# Mutating a minibinder against an Actinomycetes lipocalin-like protein

The surface that the binder covered on its target, a lipocalin-like protein from Actinomycetes, was built mostly from β-strands. Valines, alanines and a few aromatic side chains gave it a nonpolar character, while acidic residues and arginines lay on the strands and adjoining loops.

Target sequence: MAEEHPPAAQAAEDPLLNAAPSPAPLVGTWAATGEVLGEDGGVVGAVTGTDAYRWLGPTVVHEVDVVVGGRRTQALEVVEPYDAARGAFPTRAYDDAGGVDVSTAAVDADGVWTFRARGARATLEVAPDGATMRALWVRETPAGDVPWMRLRWTRTG

Starting minibinder, 85 residues: MLLRIYLIVADTHDFLKKYGLADDEAVWAILVDIFIGTPTNQLRGKKDEFYEKAKADPSISDKAVELGLKVFDDLVEAMEEEAAQ

Here is the predicted structure of the unmutated complex.
């Protein structure tokens, strides 16, 4: 594997050309709360627990340990390095019942994240002080977007 | 994070509402526990487990058990359709 290097292909002449989006704002530990919404917009279940994002070299590993609707569930999500051709970080999550979720995470110039999975997407914003973040997930249906869950995090480390 | 689990929580509520059980937390809890904890290709084999757990709960009327079995079938079909995509 080629190391990104100075001489002939060297991007050193303009460091801004090597600036890539970074998952660093997400890194750390978080207390999570939220609500799952039914089709009429009413709250049908609560979310509480923890989310932890840590570096593994150029990759971020995201550990989920939450109670959703009264049932504890754990998951491991890998946030792969930025893929410039896709404009996003590919992600893959594995839950404790053998489920697998494939998605992408993208971030725009304003720092607003978009997570996109089959039939669903979220916007996520990290507060300027890095102490909180929040997300709204929607289901994408032929009749339009339907709010699906609201999530909020407070940093604990 | 696997979105399947959040979907199960929401869809269970929505299907219960279809049968007039939207506020039956006990039936909801049994369904959610089974569906979250069971791989989709094994769900059809869990219907007897739902019945036995629901019958064992004194807060669940016989009518709610009967309707809950219909919700179980509808939810399994929805989960299997999602997995086939």
């Amino acid at each position: 594997m080629a190391e990104e290097h100075p001489p002939a292909a060297q991007a050193a002449e303009d460091p801004l050309l090597n600036a890539a989006p970074s998952p660093a704002p997400l890194v750390g530990t978080w207390a999570a709360t939220g609500e799952v919404l039914g089709e009429d917009g009413g709250v049908v279940g609560a979310v509480t627990g923890t989310d932890a994002y840590r570096w593994l070299g150029p990759t971020v590993v995201h550990e989920v340990d939450v109670v959703v609707g009264g049932r504890r569930t754990q998951a491991l999500e890998v946030v792969e390095p930025y893929d410039a051709a896709r404009g996003a970080f590919p992600t893959r999550a594995y839950d404790d019942a053998g489920g697998v979720d494939v998605s992408t995470a993208a971030v725009d110039a304003d720092g607003v994240w978009t997570f996109r999975a089959r039939g669903a997407r979220a916007t996520l914003e990290v507060a300027p002080d890095g102490a909180t973040m929040r997300a709204l997930w929607v289901r994408e249906t032929p009749a339009g977007d339907v709010p699906w869950m609201r999530l909020r995090w407070t940093r604990t480390g | 994070m696997l979105l399947r689990i959040y979907l199960i929580v929401a869809d269970t509520h929505d299907f219960l509402k279809k049968y007039g059980l939207a506020d039956d937390e006990a039936v909801w809890a049994i369904l959610v526990d089974i569906f979250i904890g069971t791989p989709t290709n094994q769900l059809r084999g869990k219907k007897d487990e739902f019945y036995e757990k629901a019958k064992a709960d004194p807060s669940i009327s016989d009518k709610a058990v009967e309707l809950g079995l219909k919700v179980f079938d509808d939810l399994v079909e929805a989960m299997e359709e999602e997995a086939a995509q």

All structures and binding effects described here were predicted by computation, and none was measured in an experiment. Each mutant was made from the best design so far, called the incumbent, and compared with it.

1. The first mutant combined Asp14Tyr in the binder's first helix with Trp28Ser and Asp33Trp in its second. Asp14 had rested against target Gly38 and Glu39, hydrogen bonding to the latter's backbone. Trp28 had touched target Gly69, and Asp33 had formed a salt bridge with target Arg71. The mutant was predicted to associate far less readily than the starting design, which remained the incumbent. It could not be placed reliably on the target, and no single mutation could be blamed.

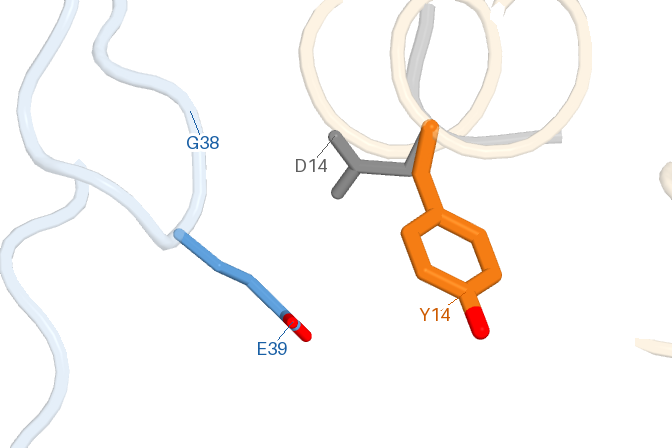
Asp14Tyr near target Gly38 and Glu39, with the old side chain in gray, the new one in orange and target residues in blue. Each close-up shows one of several predicted models, with close polar atoms joined by dashes; a bond that most other predictions lack is treated as absent in the text.

2. Met1Lys changed the binder's N-terminal loop, where methionine had only grazed target Glu77, Ala93 and Asp101. Benchmarked against the incumbent, this mutant ranked far higher for predicted binding and replaced it. Lys1 lay against target Asp101 and made a backbone hydrogen bond to target Asp95, though it sat near the like charge of target Arg118. Binder Trp28 now touched target Arg71, and binder Arg4 lost its salt bridge to Asp95. The gain may have reflected a resettling of the binder more than the new charge itself.

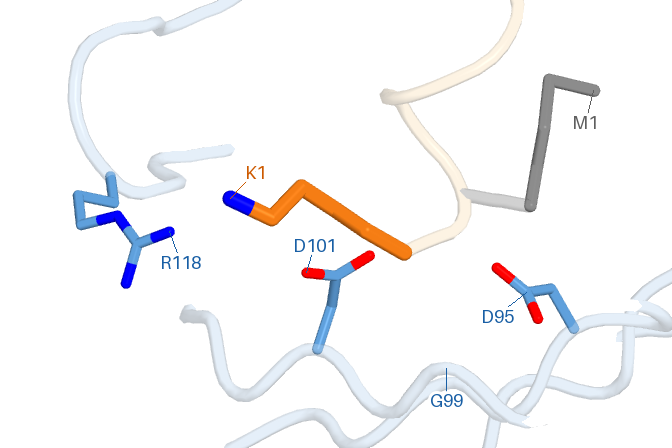
Met1Lys, with the old binder laid onto the new pose, near target Asp95, Gly99, Asp101 and Arg118.

3. Val9Lys altered a first-helix residue that had leaned on target Val36. The mutant was flagged as probably binding far more loosely than the incumbent and was set aside. No dependable bound structure emerged, but a long, charged side chain plausibly suited this nonpolar spot poorly.

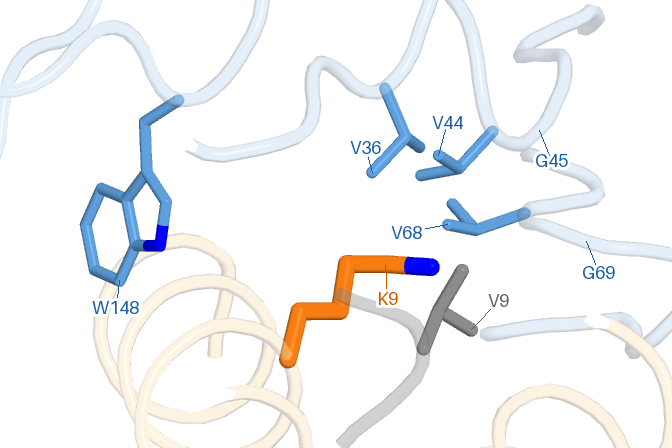
Val9Lys among target Val36, Val44, Val68 and Trp148.

4. Trp28Asp replaced the second-helix ring that lay against target Arg71. It was expected to weaken the complex greatly, so tryptophan stayed. Asp28 made no lasting contact with the target, despite the opposite charge on Arg71. A bulky nonpolar side chain may have mattered here, either at the interface or in supporting the binder's own fold.

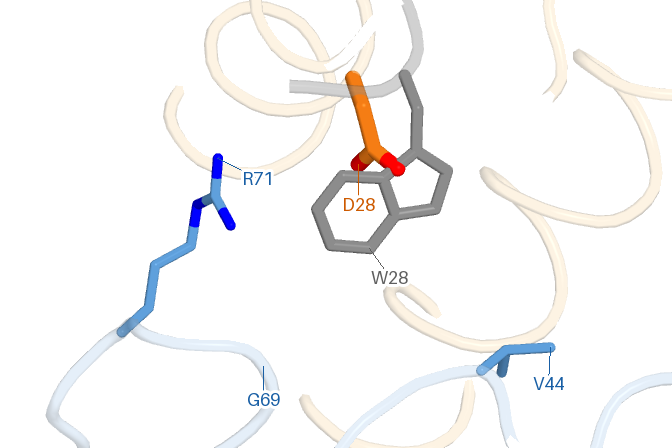
Trp28Asp near target Val44, Gly69 and Arg71.

5. Tyr6Met changed a first-helix residue nestled among target Val36, Val68, Trp148 and Met149. Of the two designs, the better predicted binder was the incumbent, by a wide margin. Met6 still touched Trp148 and Met149 and reached target Trp137, but it lost the valines. A flexible chain probably could not reproduce the fit of the tyrosine ring.

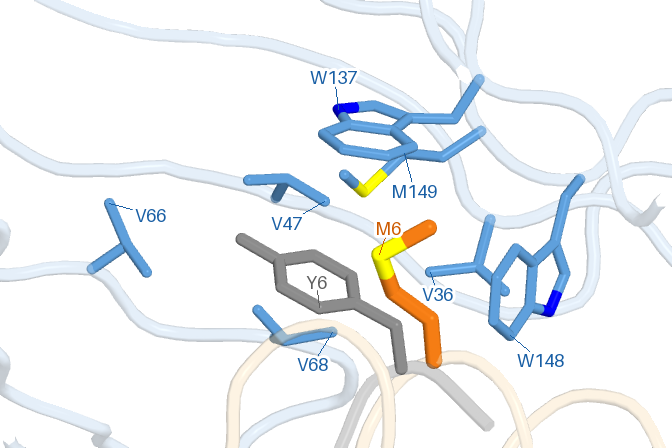
Tyr6Met among target Val36, Val68, Trp137, Trp148 and Met149.

6. Val9Ile, Asp33Val and Glu82Arg came together. Val9 had touched target Val36, Asp33 had paired with target Arg71, and Glu82, in the fourth helix, had made a backbone hydrogen bond to target Arg118. This mutant was computed to associate far less readily than the incumbent and was dropped. Its position on the target was uncertain. Crowding at position 9, a lost salt bridge and repulsion from Arg118 were all possible causes, and they could not be separated.

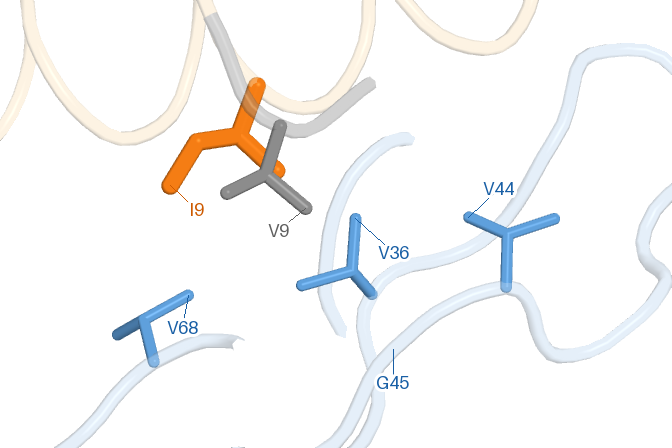
Val9Ile near target Val36, Val44, Gly45 and Val68.

7. Leu2Pro altered the N-terminal loop, where leucine had touched target Ala75 and made backbone hydrogen bonds to target Asp95 and Asp101. Set against the incumbent, the mutant ranked higher for predicted binding and was carried forward. Pro2 gave up those bonds and settled against target Val64, Ala75 and Ala93. Binder Lys1 gained a hydrogen bond to target Tyr53, along with a salt bridge and a backbone hydrogen bond to target Glu77. Proline restricts the backbone, and it may have held the terminus in a shape that matched these strands.

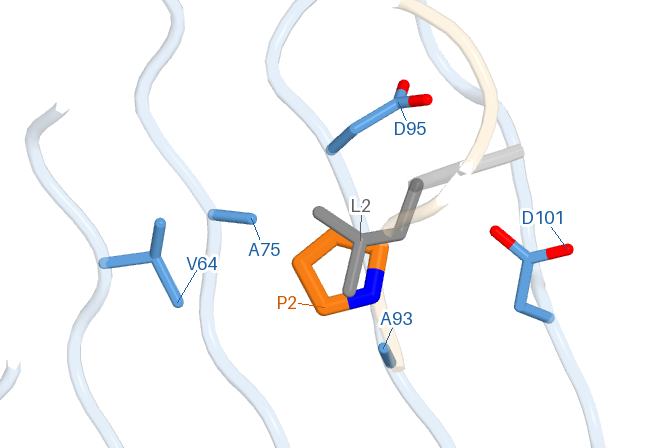
Leu2Pro near target Val64, Ala75, Ala93, Asp95 and Asp101.

8. Asp14Lys reversed the charge of a residue that had hydrogen bonded to the backbone of target Glu39 while lying near its acidic side chain. Predicted binding was about the same as for the incumbent, which was kept. Lys14 rested on Glu39 without the hydrogen bond, so relief from repulsion may have offset the lost bond.

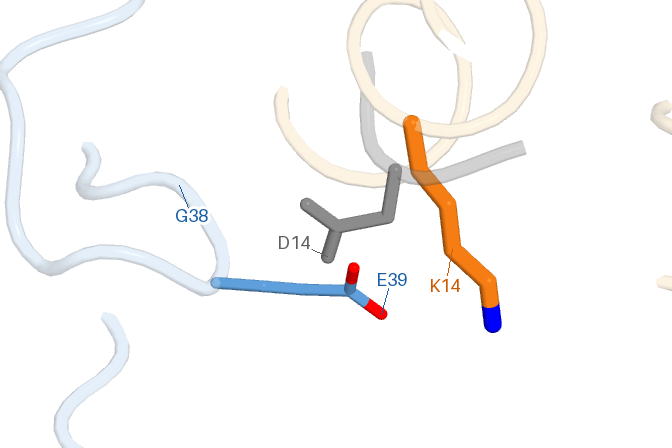
Asp14Lys beside target Gly38 and Glu39.

9. Lys1Met restored the original first residue. Lysine had been bonded to target Tyr53, Glu77 and Ser103 and had lain against target Phe115 and Trp137. The mutation was expected to leave the strength of the complex essentially unchanged, and lysine stayed. Met1 lost the salt bridge but kept the Trp137 contact and the backbone hydrogen bonds to Glu77 and Ser103. With binder Pro2 in place, the backbone apparently mattered more than the charge.

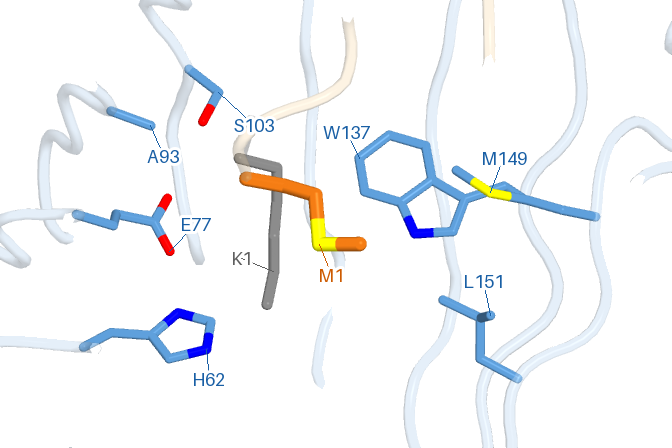
Lys1Met among target His62, Glu77, Ser103 and Trp137.

10. Ile5Ala shortened a first-helix side chain that had touched target Val68, Arg71 and Thr73. Of the pair, the mutant was the better predicted binder, and it became the incumbent. Ala5 still met Val68 and Thr73, and binder Pro39 gained contact with target Ala97. Alanine favors helices, and its small size may also have let this helix sit more comfortably on the strands.

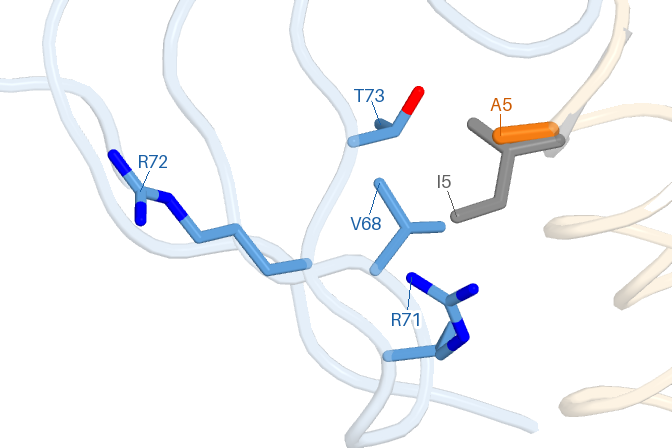
Ile5Ala near target Val68, Arg71, Arg72 and Thr73.

11. Glu82Tyr replaced a fourth-helix residue that had formed a salt bridge and a backbone hydrogen bond with target Arg118. The mutant was modelled as associating about as readily as the incumbent, which stayed. Tyr82 instead lay against target Asp101 and hydrogen bonded to it, seemingly an even trade.

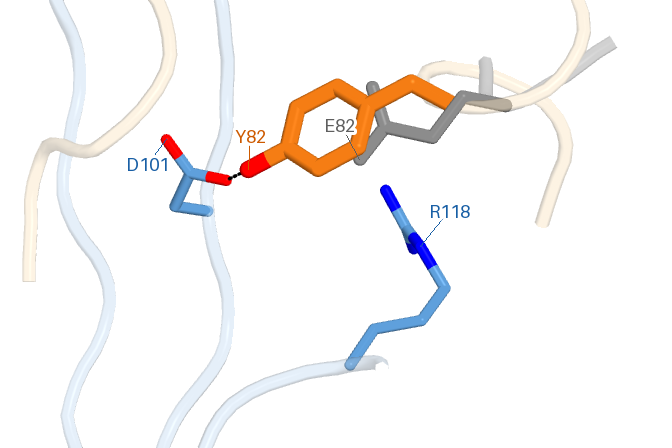
Glu82Tyr near target Asp101 and Arg118.

12. Tyr6Trp enlarged the ring that by then sat among target Val47, Val68, Trp148 and Met149. Compared with the incumbent, the mutant ranked far lower for predicted binding and was discarded. Trp6 kept those neighbours and added target Val36 and Val66, while binder Gln85 lost a hydrogen bond to target Arg118. The contacts did not explain so large a drop. Together with Tyr6Met, it suggested a site suited to tyrosine's particular shape.

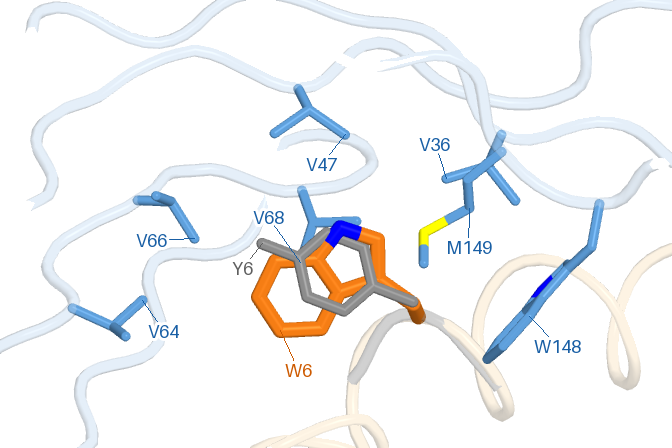
Tyr6Trp among target Val36, Val47, Val66, Val68, Trp148 and Met149.

13. Lys1Met was tried again, now alongside Ala5, with lysine still engaging target Tyr53, Glu77, Ser103, Phe115 and Trp137. In predicted affinity the mutant was probably indistinguishable from the incumbent, so Lys1 was retained. Methionine again preserved the backbone hydrogen bonds, supporting the idea that they anchored the terminus.

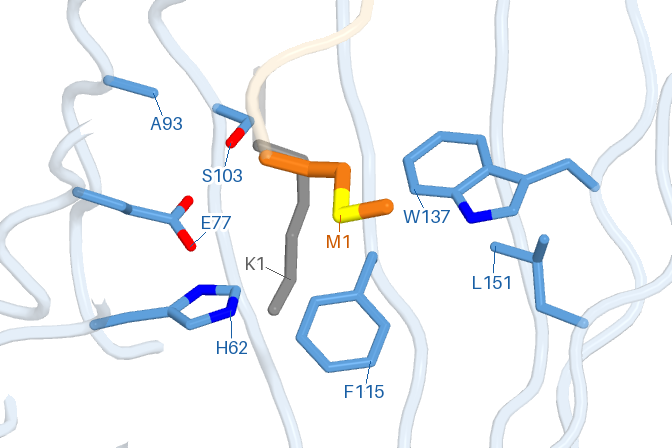
Lys1Met among target Glu77, Ser103, Phe115 and Trp137.

14. Asp14Lys was also repeated alongside Ala5, where aspartate still contacted target Gly38 and Glu39. It was expected to leave the complex about as stable as before and was not adopted. Lys14 only brushed Glu39, which suggested that close contact with this target loop was dispensable.

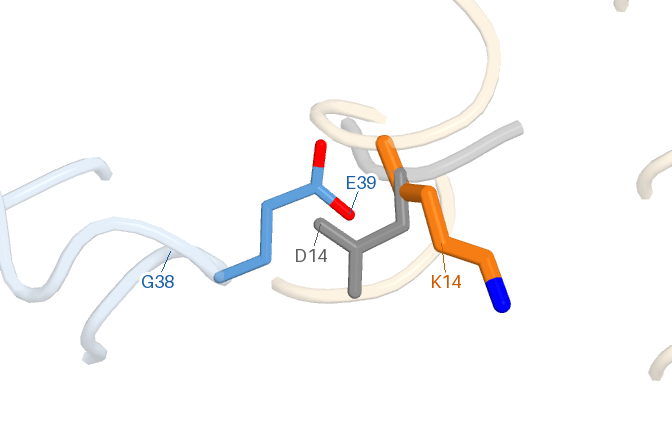
Asp14Lys next to target Gly38 and Glu39.

15. Asp14Lys, Trp28Phe and Glu82Tyr were combined. Asp14 had touched target Gly38 and Glu39, Trp28 had rested on target Gly69, and Glu82 had paired with target Arg118. Between mutant and incumbent, the better predicted binder was the mutant, and all three mutations were carried forward. Lys14 lay near the like charge of target Arg139, Phe28 skimmed target Val44 and Gly69, and Tyr82 hydrogen bonded to target Asp101. Binder Lys1 added a backbone hydrogen bond to target Thr91, and binder Val9 and Val32 reached target Gly69 and Arg71, respectively. Asp14Lys and Glu82Tyr had each been neutral alone, and Trp28Phe was never isolated, so the gain could have come from phenylalanine or from the combination.

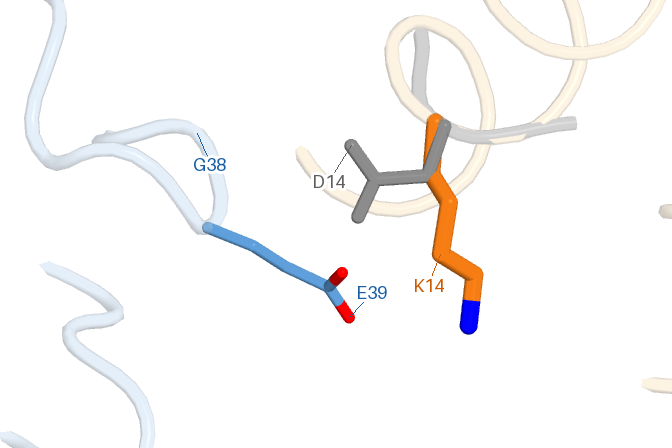
Asp14Lys shown with target Gly38 and Glu39.

16. Lys14Leu removed the positive charge that had sat near target Arg139. The mutant was predicted to associate about as readily as the incumbent, which kept its place. Leu14 lay against target Glu39. Acidic, basic and nonpolar residues had now performed similarly here, implying a tolerant position.

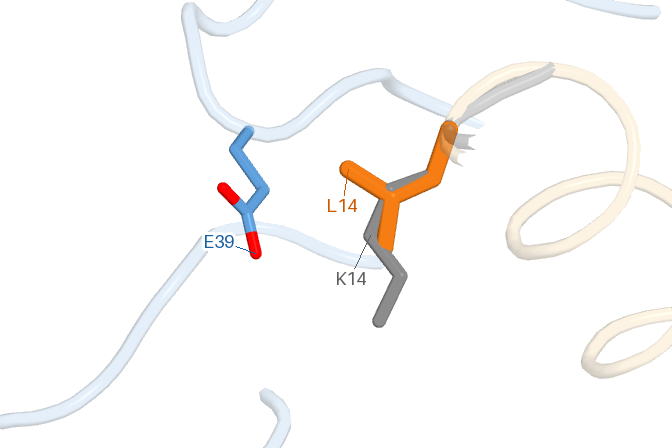
Lys14Leu beside target Glu39.

The best design overall was mutant 15, carrying Met1Lys, Leu2Pro, Ile5Ala, Asp14Lys, Trp28Phe and Glu82Tyr. Its predicted binding ranked far above that of the starting design, and its interface was modelled with confidence.

Final sequence: KPLRAYLIVADTHKFLKKYGLADDEAVFAILVDIFIGTPTNQLRGKKDEFYEKAKADPSISDKAVELGLKVFDDLVEAMEEYAAQ

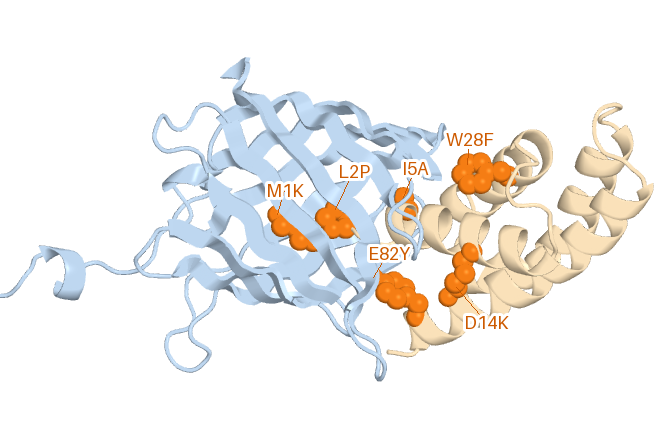
The whole final complex, with the target in pale blue, the binder in pale orange and the side chains that differ from the start as orange spheres.

The predictions favored a binder that engaged this target chiefly through its N-terminal loop and first helix. Proline suited position 2, against target Val64, Ala75 and Ala93. With it present, either lysine or methionine served at position 1, making backbone hydrogen bonds to target Glu77 and Ser103. Along the helix, the preferred residues were a small alanine at 5, tyrosine at 6 and valine at 9, all facing the target's valines. Binder Leu3 and Leu7 covered target Trp148, and binder Asp11 and Lys17 formed salt bridges with target Arg139 and Asp40, although these positions were never varied.

Further along the binder, the predictions favored an aromatic residue at 28. The best design also kept Asp33 opposite target Arg71, though its contribution was never tested alone, while positions 14 and 82 accepted quite different side chains. The changes to avoid, by these predictions, were lysine at 9, aspartate at 28, and either methionine or tryptophan in place of Tyr6.